The target is bacterial large ribosomal subunit protein uL24.

Target sequence: MRRIRKGDAVAVISGAHKGATGKVLEVLVAKNRVRIEGVATVKRHLKPGRDQKVPQGGIIEKFGTIHMSNVLPIDPSTNKPTRVGFKTLEDGRKVRIAKRSGETLAE

Starting antibody Fv, numbered sequentially along each chain: VH: QVQLVQSGAEVKKPGASVKVSCKASGYTFTNSYMHWVRQAPGQGLEWVGWILFSEDLAFYAQKFRGRVTMTRDTSISTAYMELSRLRSDDTAVYYCAREESLGGFYAFDYWGRGTLVTVSS VL: QAVLTQPPSVSGAPGQRVTISCTGSSSNLDYGNYVHWYQQLPGTAPKLLIYGNNKRPSGVPDRFSGSKSGTSASLAITGLQAEDEADYYCQSDLFLKSSYVFGGGTQLTVL

In silico complex, binder last:
């Protein structure tokens, strides 16, 4: 069961991007990394006609990956990063919980 | 009963670092957050960041990332804020403030008296 | 960047009612956030005055009241007294960003 899921609001709690927040766009399971909107951005200057996807050129943004060990989901009830626990519901389903508040995290 | 006692005023030159302390007493702080808020002379309040007492976990306003470090020593119930590469516009009173749940609402209910940091050549 | 906008100053005569507004800058202030108010008397640390939009901590007179609608909040002071002369700050969190913001502050003058 994964701690971090696509669509989570997360905070970067260690490493070069400590303090950044954003939505998880992609989970790279094999590498234990995530891509977070607005985090580890690199601006690239594309010349006109060099890239068919951006024929006018200009400045584009790309988001790098962050190792999952550096990221925690944000608990909406406290607005703080939270460690994740797992709870088995009466019907046998497992859900993520925010450990400090006990609240169920989305999905 | 809750008390937040801050260290004394500091005078620093540009480029130096300062470390301000805030000793907490009168409550259980293993699940509490300590915020740092500064106020330049004649200016408003500016949030700097927070630290969780129970773990070495801190979060900083984007403006201060790379220059501020918040730490704590749980054995003496003290939070610290260190600001490096000081410039004249870092001259301010630096407050610590406790965040606490008041009926499920999280507000800064107790504040230290402030520590004046003056940065001048 | 998120901004909470307050008028720089307001004034009133003793006994009158004054209000202080606090408005989120553009659409980047979340509606689910609570607004808190702090009073700062000259030369002192801020003090919690209103929390959770409209609640008073113990010891705050009921002539202080707060409200919030959408991205706009208001502090009202009725029966204005000389001791109310202070700076007033609104504050909120930045939802799902683990960050916090204060308004620019409002200087209240009692005439």
């Amino acid at each position: 069961m994964r701690r971090i899921r696509k669509g989570d609001a997360v905070a970067v709690i260690s490493g070069a991007h400590k303090g950044a927040t954003g939505k998880v766009l992609e989970v790279l399971v094999a590498k234990n990394r995530v891509r977070i909107e607005g985090v580890a951005t690199v601006k690239r200057h594309l010349k006109p006609g060099r890239d068919q996807k951006v024929p006018q050129g200009g400045i584009i943004e790309k988001f790098g990956t962050i190792h999952m060990s550096n990221v925690l989901p944000i608990d909406p009830s406290t607005n703080k990063p939270t460690r994740v626990g797992f709870k088995t519901l009466e019907d046998g389903r497992k859900v993520r919980i925010a450990k400090r508040s006990g609240e169920t995290l989305a999905e | 009963q809750v008390q937040l006692v801050q260290s004394g005023a500091e005078v620093k030159k540009p480029g130096a670092s300062v470390k301000v302390s805030c000793k907490a007493s009168g409550y259980t702080f293993t699940n509490s957050y300590m915020h740092w808020v500064r106020q330049a002379p004649g200016q408003g309040l500016e949030w700097v960041g927070w630290i969780l007492f129970s773990e070495d976990l801190a979060f900083y306003a984007q403006k201060f990332r790379g220059r501020v470090t918040m730490t704590r020593d749980t054995s003496i119930s003290t939070a610290y804020m260190e600001l490096s590469r000081l410039r004249s516009d870092d001259t301010a009173v630096y407050y610590c403030a406790r965040e606490e749940s008041l009926g499920g609402f999280y507000a800064f209910d107790y504040w230290g008296r402030g520590t004046l940091v003056t940065v001048s050549s | 960047q998120a901004v909470l906008t307050q008028p720089p100053s307001v004034s009133g005569a003793p006994g009158q009612r004054v209000t202080i507004s606090c408005t989120g800058s553009s659409s980047n202030l979340d509606y689910g956030n609570y607004v808190h108010w702090y009073q700062q008397l000259p030369g002192t640390a801020p003090k919690l005055l209103i929390y959770g939009n409209n609640k008073r901590p113990s010891g705050v007179p009921d002539r202080f009241s707060g409200s919030k609608s959408g991205t706009s909040a208001s502090l009202a002071i009725t029966g204005l007294q000389a001791e109310d002369e202070a700076d007033y700050y609104c504050q909120s969190d930045l939802f799902l960003k683990s960050s916090y913001v204060f308004g620019g502050g409002t200087q209240l003058t009692v005439l």

All structures and changes in binding described here are computed predictions, not experimental observations.

## Step 1

Heavy-chain threonine 30 goes to proline and light-chain tyrosine 100 to aspartate. Thr30 only grazes target Arg100, while Tyr100 hydrogen-bonds to target Lys80.

Predicted affinity falls sharply, so the starting design remains the reference, the best design so far. The variant has no reliable binding pose. Aspartate could complement a lysine in charge but may be too short to replace the tyrosine, and proline may also distort its loop.

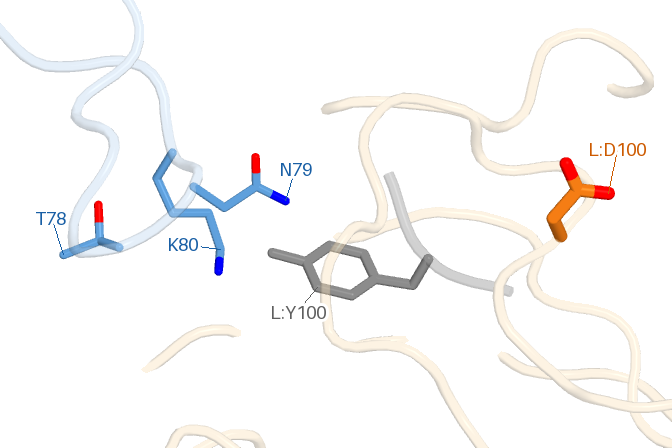
Light-chain tyrosine 100 to aspartate, overlaid on the reference pose, with the old side chain gray, the new one orange, and target Thr78, Asn79 and Lys80 blue. Throughout, dashed lines are the polar contacts of just the one model drawn; the text follows the consensus of the predictions, so the two can differ.

## Step 2

The mutations are heavy-chain leucine 52 to valine and serine 54 to glycine, with light-chain tyrosine 100 to phenylalanine. Leu52 rests against target Arg100, Ser54 hydrogen-bonds to it, and Tyr100 bonds to target Lys80.

The variant scores far below the reference and cannot be placed with confidence. Both lost hydroxyls served as hydrogen-bond partners, a plausible cost, though the effects cannot be separated.

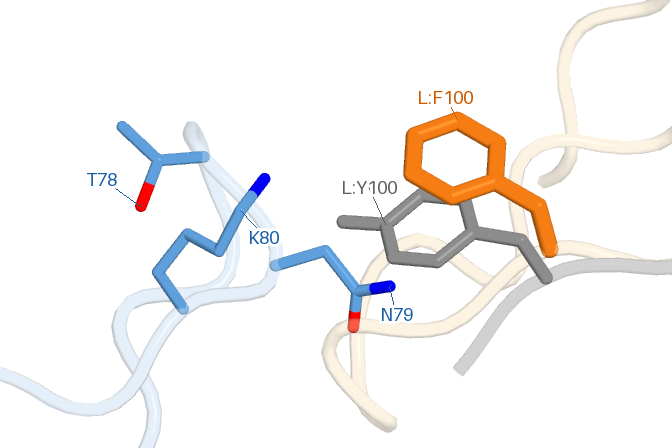
Light-chain tyrosine 100 to phenylalanine, overlaid on the reference pose beside target Thr78, Asn79 and Lys80.

## Step 3

This step takes heavy-chain phenylalanine 59 to leucine and light-chain leucine 94 to threonine. Phe59 covers target Ala11, Gly19 and Thr21, and the Leu94 backbone bonds to target Asn79.

The pair is predicted to impair binding severely and is dropped. No dependable pose emerges. Small target residues probably present a flat surface that suits a ring better than a branched leucine.

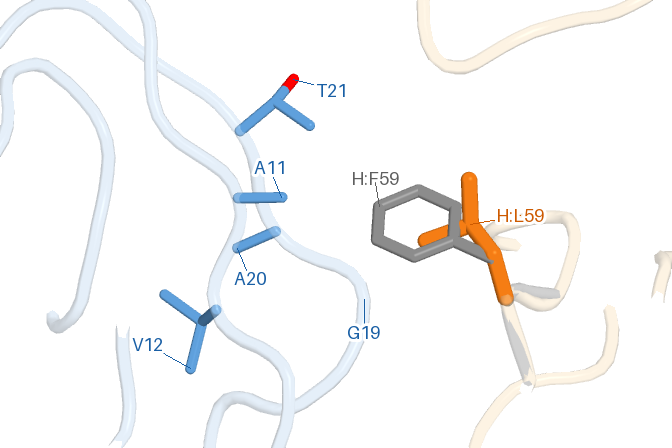
Heavy-chain phenylalanine 59 to leucine, overlaid on the reference pose near target Ala11, Gly19 and Thr21.

## Step 4

Three heavy-chain mutations come together: serine 32 to aspartate, leucine 52 to valine and leucine 57 to arginine. Ser32 brushes target Arg100, Leu52 lies against it, and Leu57 contacts target Ile13.

Predicted affinity falls steeply, and the reference stands. The pose is uncertain, but arginine may be unwelcome beside a hydrophobic residue and the target's own arginines.

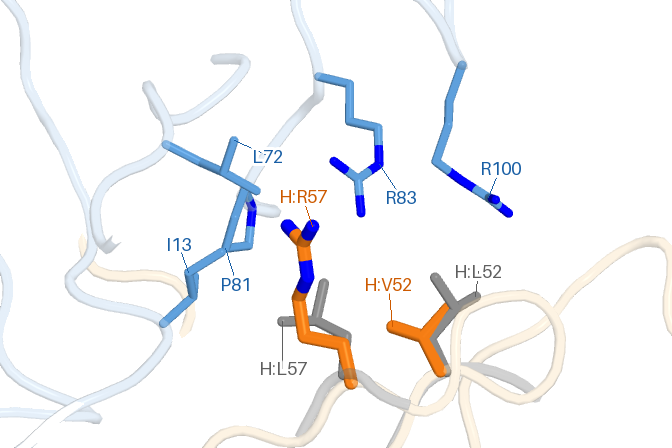
Heavy-chain leucine 57 to arginine and leucine 52 to valine, overlaid on the reference pose near target Ile13, Arg83 and Arg100.

## Step 5

Heavy-chain asparagine 31 goes to methionine, heavy-chain glutamate 99 to valine, and light-chain leucine 96 to phenylalanine. The Asn31 backbone bonds to target Arg100, and Glu99 forms a salt bridge with target Lys80. Leu96 contacts target Ala9 and Pro76, with a backbone bond to target Asn79.

This combination scores far below the reference and yields no trustworthy pose. Removing the charge partner of target Lys80 is the likeliest cause, although it is not tested alone.

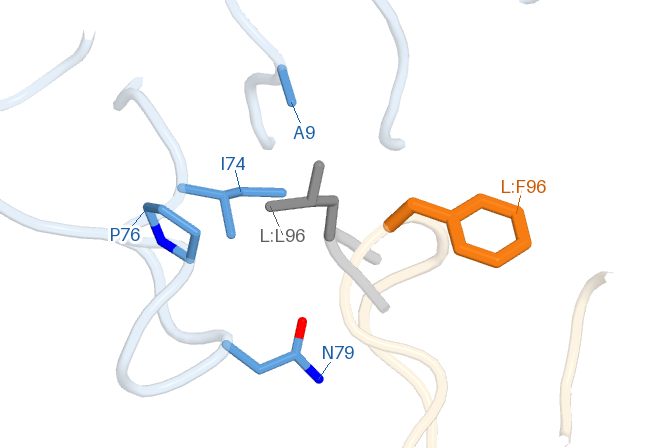
Light-chain leucine 96 to phenylalanine, overlaid on the reference pose near target Ala9, Ile74, Pro76 and Asn79.

## Step 6

Heavy-chain glutamate 55 to aspartate joins light-chain asparagine 33 to aspartate and serine 99 to threonine. Glu55 forms a salt bridge with target Arg83, Asn33 has no lasting contact, and Ser99 grazes target Asn79.

Predicted affinity falls a long way, and none is kept. Without a reliable pose the cause is unclear: Asp55 may fall short of its partner, or the branched Thr99 may crowd its loop.

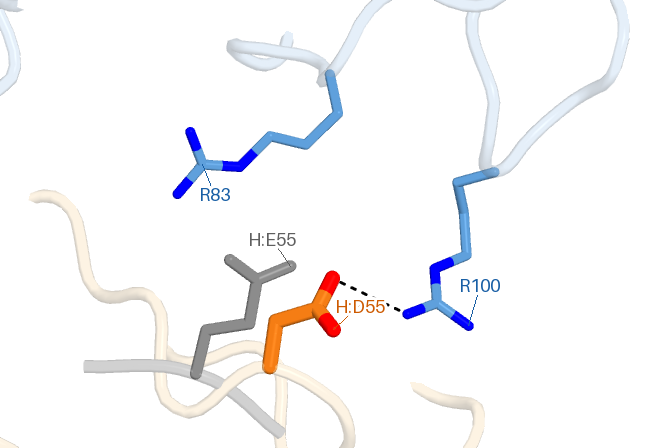
Heavy-chain glutamate 55 to aspartate, with target Arg83 and Arg100.

## Step 7

In the light chain, asparagine 33 goes to lysine and leucine 96 to phenylalanine. Asn33 makes no persistent contact, while Leu96 lies on target Ala9 and Pro76 and bonds through its backbone to target Asn79.

The pair is predicted to improve binding, and the variant becomes the reference. Phe96 keeps the same contacts, and Lys33 just reaches target Pro76. The ring may cover this nonpolar patch more fully, though either mutation could be responsible. Phe96 now looks an unlikely cause of the loss in step 5.

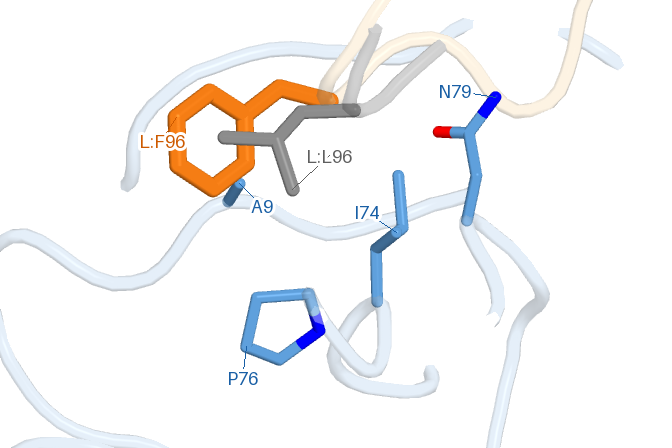
Light-chain leucine 96 to phenylalanine, with target Ala9, Ile74, Pro76 and Asn79.

## Step 8

The light-chain mutations are glycine 32 to asparagine, phenylalanine 95 to isoleucine and serine 98 to methionine. Gly32 has no stable contact, Phe95 sits on target Pro76, and Ser98 hydrogen-bonds to target Asn79 through both backbone and side chain.

Predicted affinity rises, and all three carry forward. Met98 keeps the backbone bond and spreads over target Ala11, Ile74, Lys80 and Pro81. Ile95 still meets target Pro76, and Asn32 remains unengaged. The added hydrophobic packing probably outweighs the lost serine hydroxyl and the heavy-chain contacts that lapse: Ser54 with target Arg100, Phe59 with target Thr21, and the Arg65 bond to target Gly19.

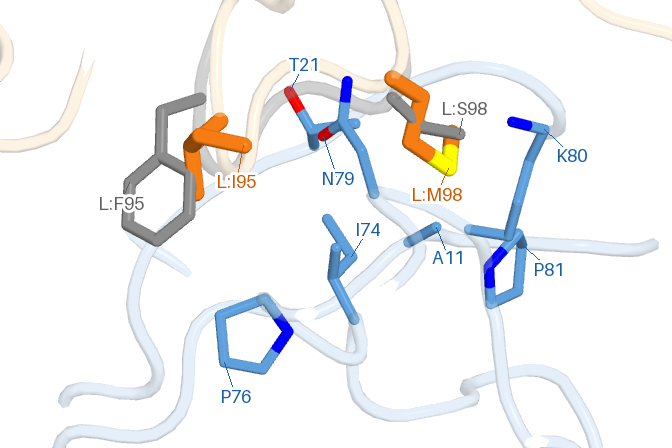
Light-chain serine 98 to methionine and phenylalanine 95 to isoleucine, with target Ala11, Ile74, Pro76, Asn79, Lys80 and Pro81.

## Step 9

Heavy-chain leucine 52 goes to asparagine and light-chain serine 99 to alanine. Leu52 leans on target Arg100, and the Ser99 backbone now bonds to target Asn79.

The variant scores above the reference and replaces it. Ala99 retains the backbone bond, which needs no hydroxyl, while Asn52 only skims target Arg100. Heavy-chain Asn31 gains a backbone bond to that arginine, and heavy-chain Glu55 loses its bridge to target Arg83. These exchanges do not clearly explain the gain.

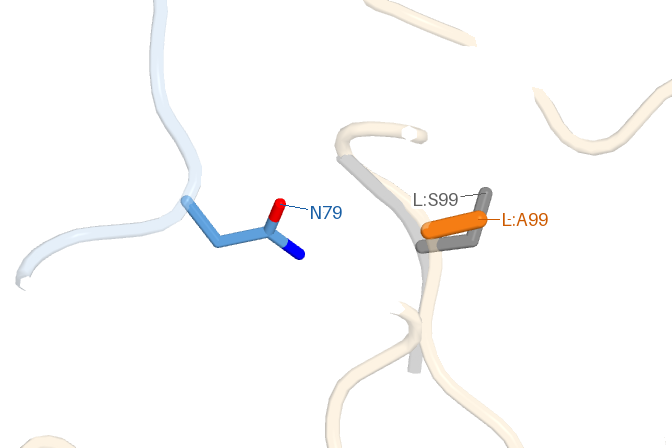
Light-chain serine 99 to alanine, with target Asn79.

## Step 10

In the heavy chain, asparagine 31 goes to glycine, phenylalanine 59 to proline and tyrosine 106 to arginine. Asn31 engages target Arg100, Phe59 covers target Gly19 and Thr21, and Tyr106 lies along target Ser77 and Thr78.

The set is predicted to impair binding greatly and is discarded. No convincing pose remains. Losing two aromatic surfaces while adding positive charge near target Arg100 could account for this.

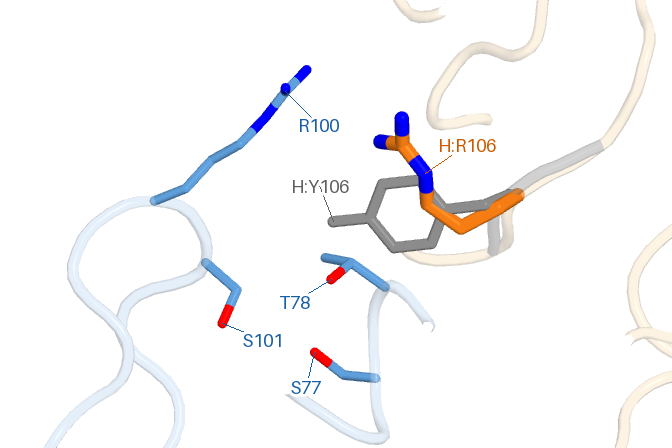
Heavy-chain tyrosine 106 to arginine, overlaid on the reference pose near target Ser77, Thr78 and Arg100.

## Step 11

Heavy-chain phenylalanine 59 to tryptophan accompanies light-chain phenylalanine 96 to methionine and methionine 98 to phenylalanine. Phe59 contacts target Gly19 and Thr21. Phe96 covers target Ala9, Ile74 and Pro76, Met98 covers the adjoining patch around target Ala11 and Pro81, and both backbones bond to target Asn79.

Predicted affinity falls far below that of the reference, which is retained. Trp59 reaches further, to target Ala11 and Val12, and Phe98 adds target Ala9, Val10 and Thr21, but Met96 keeps only target Ala9. Light-chain positions 94, 96 and 98 all lose their backbone bonds to target Asn79, suggesting that the larger rings displace the loop.

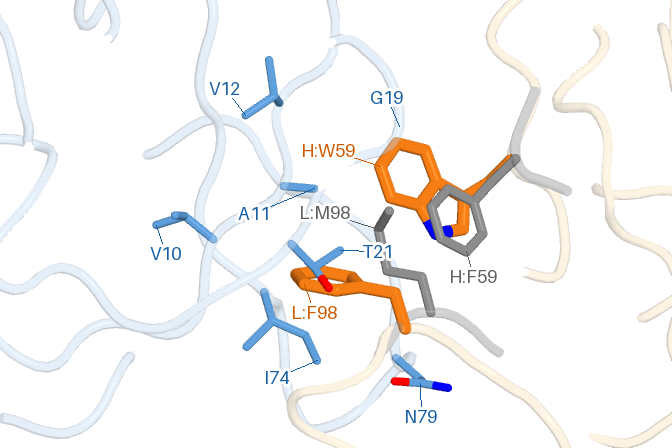
Light-chain methionine 98 to phenylalanine and heavy-chain phenylalanine 59 to tryptophan, with target Val10, Ala11, Val12, Thr21 and Asn79.

## Step 12

The mutations are heavy-chain tyrosine 33 to phenylalanine and asparagine 52 to glutamine, with light-chain tyrosine 100 to aspartate. Tyr33 contacts target Lys80 and Arg100, hydrogen-bonding to the latter, which Asn52 grazes. Tyr100 rests on target Asn79 and bonds to target Lys80.

The variant scores far below the reference, with no settled pose. Asp100 is shared with step 1, making it the leading suspect.

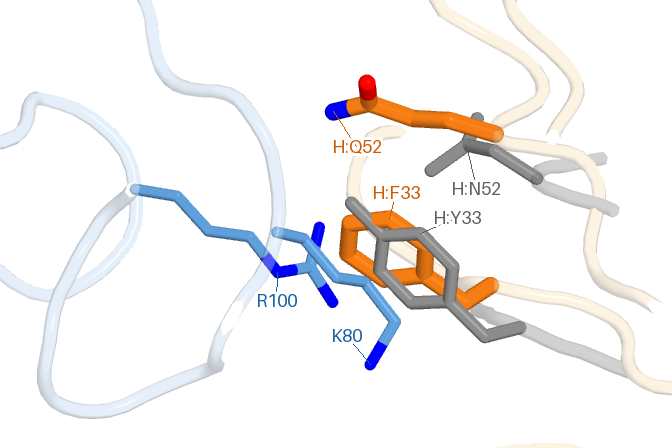
Heavy-chain tyrosine 33 to phenylalanine and asparagine 52 to glutamine, with target Lys80 and Arg100.

## Step 13

Heavy-chain tryptophan 50 to asparagine comes with light-chain isoleucine 95 to asparagine and phenylalanine 96 to aspartate. Trp50 lies against target Lys80 and Pro81, Ile95 against target Pro76 and Asn79, and Phe96 against target Ala9, Ile74 and Pro76.

Predicted affinity falls heavily, leaving the reference unchanged. The complex cannot be modelled confidently. Small polar groups are probably poor cover for these largely nonpolar surfaces.

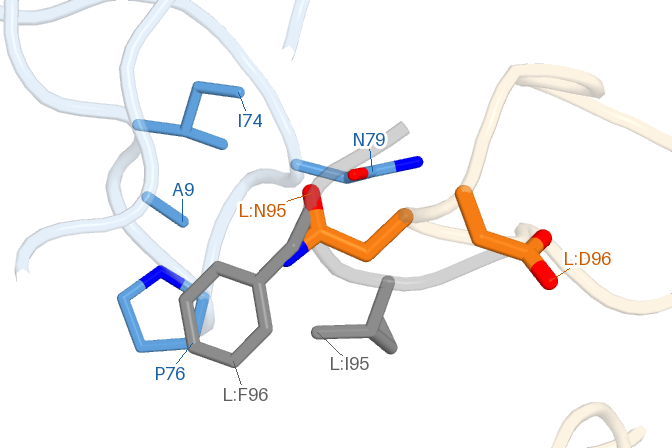
Light-chain phenylalanine 96 to aspartate and isoleucine 95 to asparagine, overlaid on the reference pose near target Ala9, Ile74 and Pro76.

## Step 14

In the light chain, phenylalanine 96 goes to leucine, lysine 97 to arginine and tyrosine 100 to isoleucine. Phe96 covers target Ala9, Ile74 and Pro76, Lys97 brushes target Thr21 and Asn79, and Tyr100 engages target Asn79 and Lys80.

Together they are predicted to impair binding strongly and are set aside. Leu96 preserves the old contacts and Arg97 gains a backbone bond to target Asn79, but Ile100 has no steady hold on the target. Heavy-chain packing on target Arg100 also loosens. Every variant lacking light-chain Tyr100 fares badly, which points to its ring and hydroxyl, though it is never changed alone.

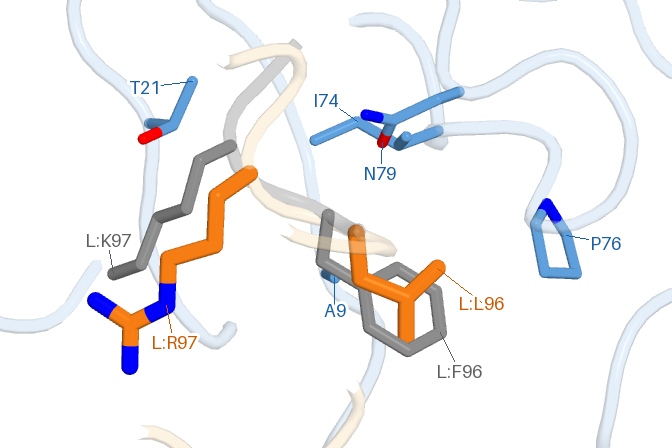
Light-chain phenylalanine 96 to leucine and lysine 97 to arginine, with target Ala9, Thr21, Ile74, Pro76 and Asn79.

## Step 15

Heavy-chain tyrosine 33 to phenylalanine is combined with light-chain aspartate 93 to asparagine and leucine 94 to glutamate. Tyr33 contacts target Lys80 and bonds to target Arg100. Asp93 grazes target Asn79, to which the Leu94 backbone bonds.

Predicted affinity rises, and the variant becomes the reference. Phe33 keeps only target Lys80, while Asn93 settles against target Asn79 and Glu94 scarcely reaches it. In the heavy chain, Asn31 releases target Arg100, Glu55 forms a salt bridge with it, and Arg65 engages target Lys18 and Gly19. Light-chain Phe96 loses target Ile74. The new bridge may offset the lost hydrogen bonds, but no single mutation can take the credit.

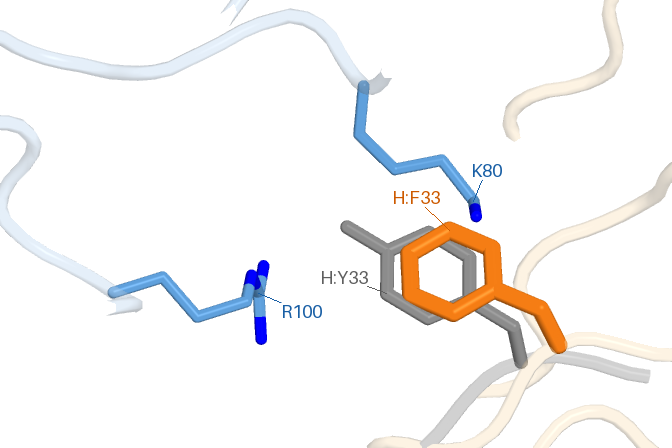
Heavy-chain tyrosine 33 to phenylalanine, with target Lys80 and Arg100.

## The resulting design

The step 15 variant is the best overall, with predicted affinity far above the start. It carries the mutations of steps 7, 8, 9 and 15.

Final sequence: VH: QVQLVQSGAEVKKPGASVKVSCKASGYTFTNSFMHWVRQAPGQGLEWVGWINFSEDLAFYAQKFRGRVTMTRDTSISTAYMELSRLRSDDTAVYYCAREESLGGFYAFDYWGRGTLVTVSS VL: QAVLTQPPSVSGAPGQRVTISCTGSSSNLDYNKYVHWYQQLPGTAPKLLIYGNNKRPSGVPDRFSGSKSGTSASLAITGLQAEDEADYYCQSNEIFKMAYVFGGGTQLTVL

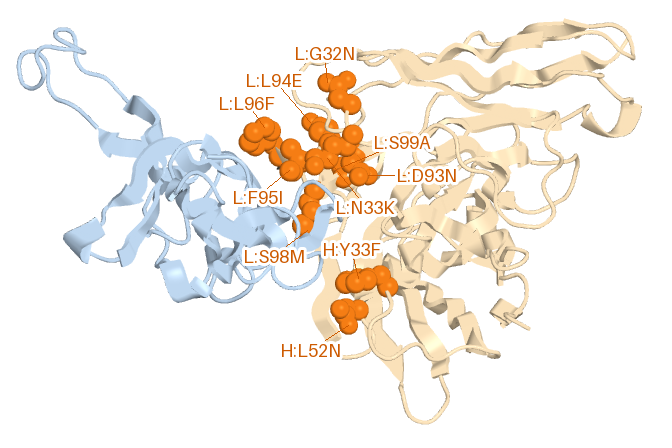
The final complex, with the target pale blue, the binder pale orange, and side chains that differ from the start as orange spheres.

The predictions favor a binder centered on target Asn79 and Lys80. The lysine is best served by an acid at heavy-chain 99, tyrosine at light-chain 100, and aromatic rings at heavy-chain 33 and 50. The asparagine takes hydrogen bonds from the third light-chain binding loop, including its backbone.

Around this center, they favor hydrophobic light-chain Ile95, Phe96 and flexible Met98 over target Ala9, Ala11, Ile74, Pro76 and Pro81, with heavy-chain Phe59 near target Gly19 and heavy-chain Tyr106 on target Thr78. Contacts with target Arg100 appear more interchangeable, and heavy-chain Glu55 supplies a suitable charge.

Since mutations always come in groups, the cautions are inferences: avoid removing the partners of target Lys80, putting polar or charged groups on the nonpolar patch, or adding bulk that costs the backbone bonds to target Asn79.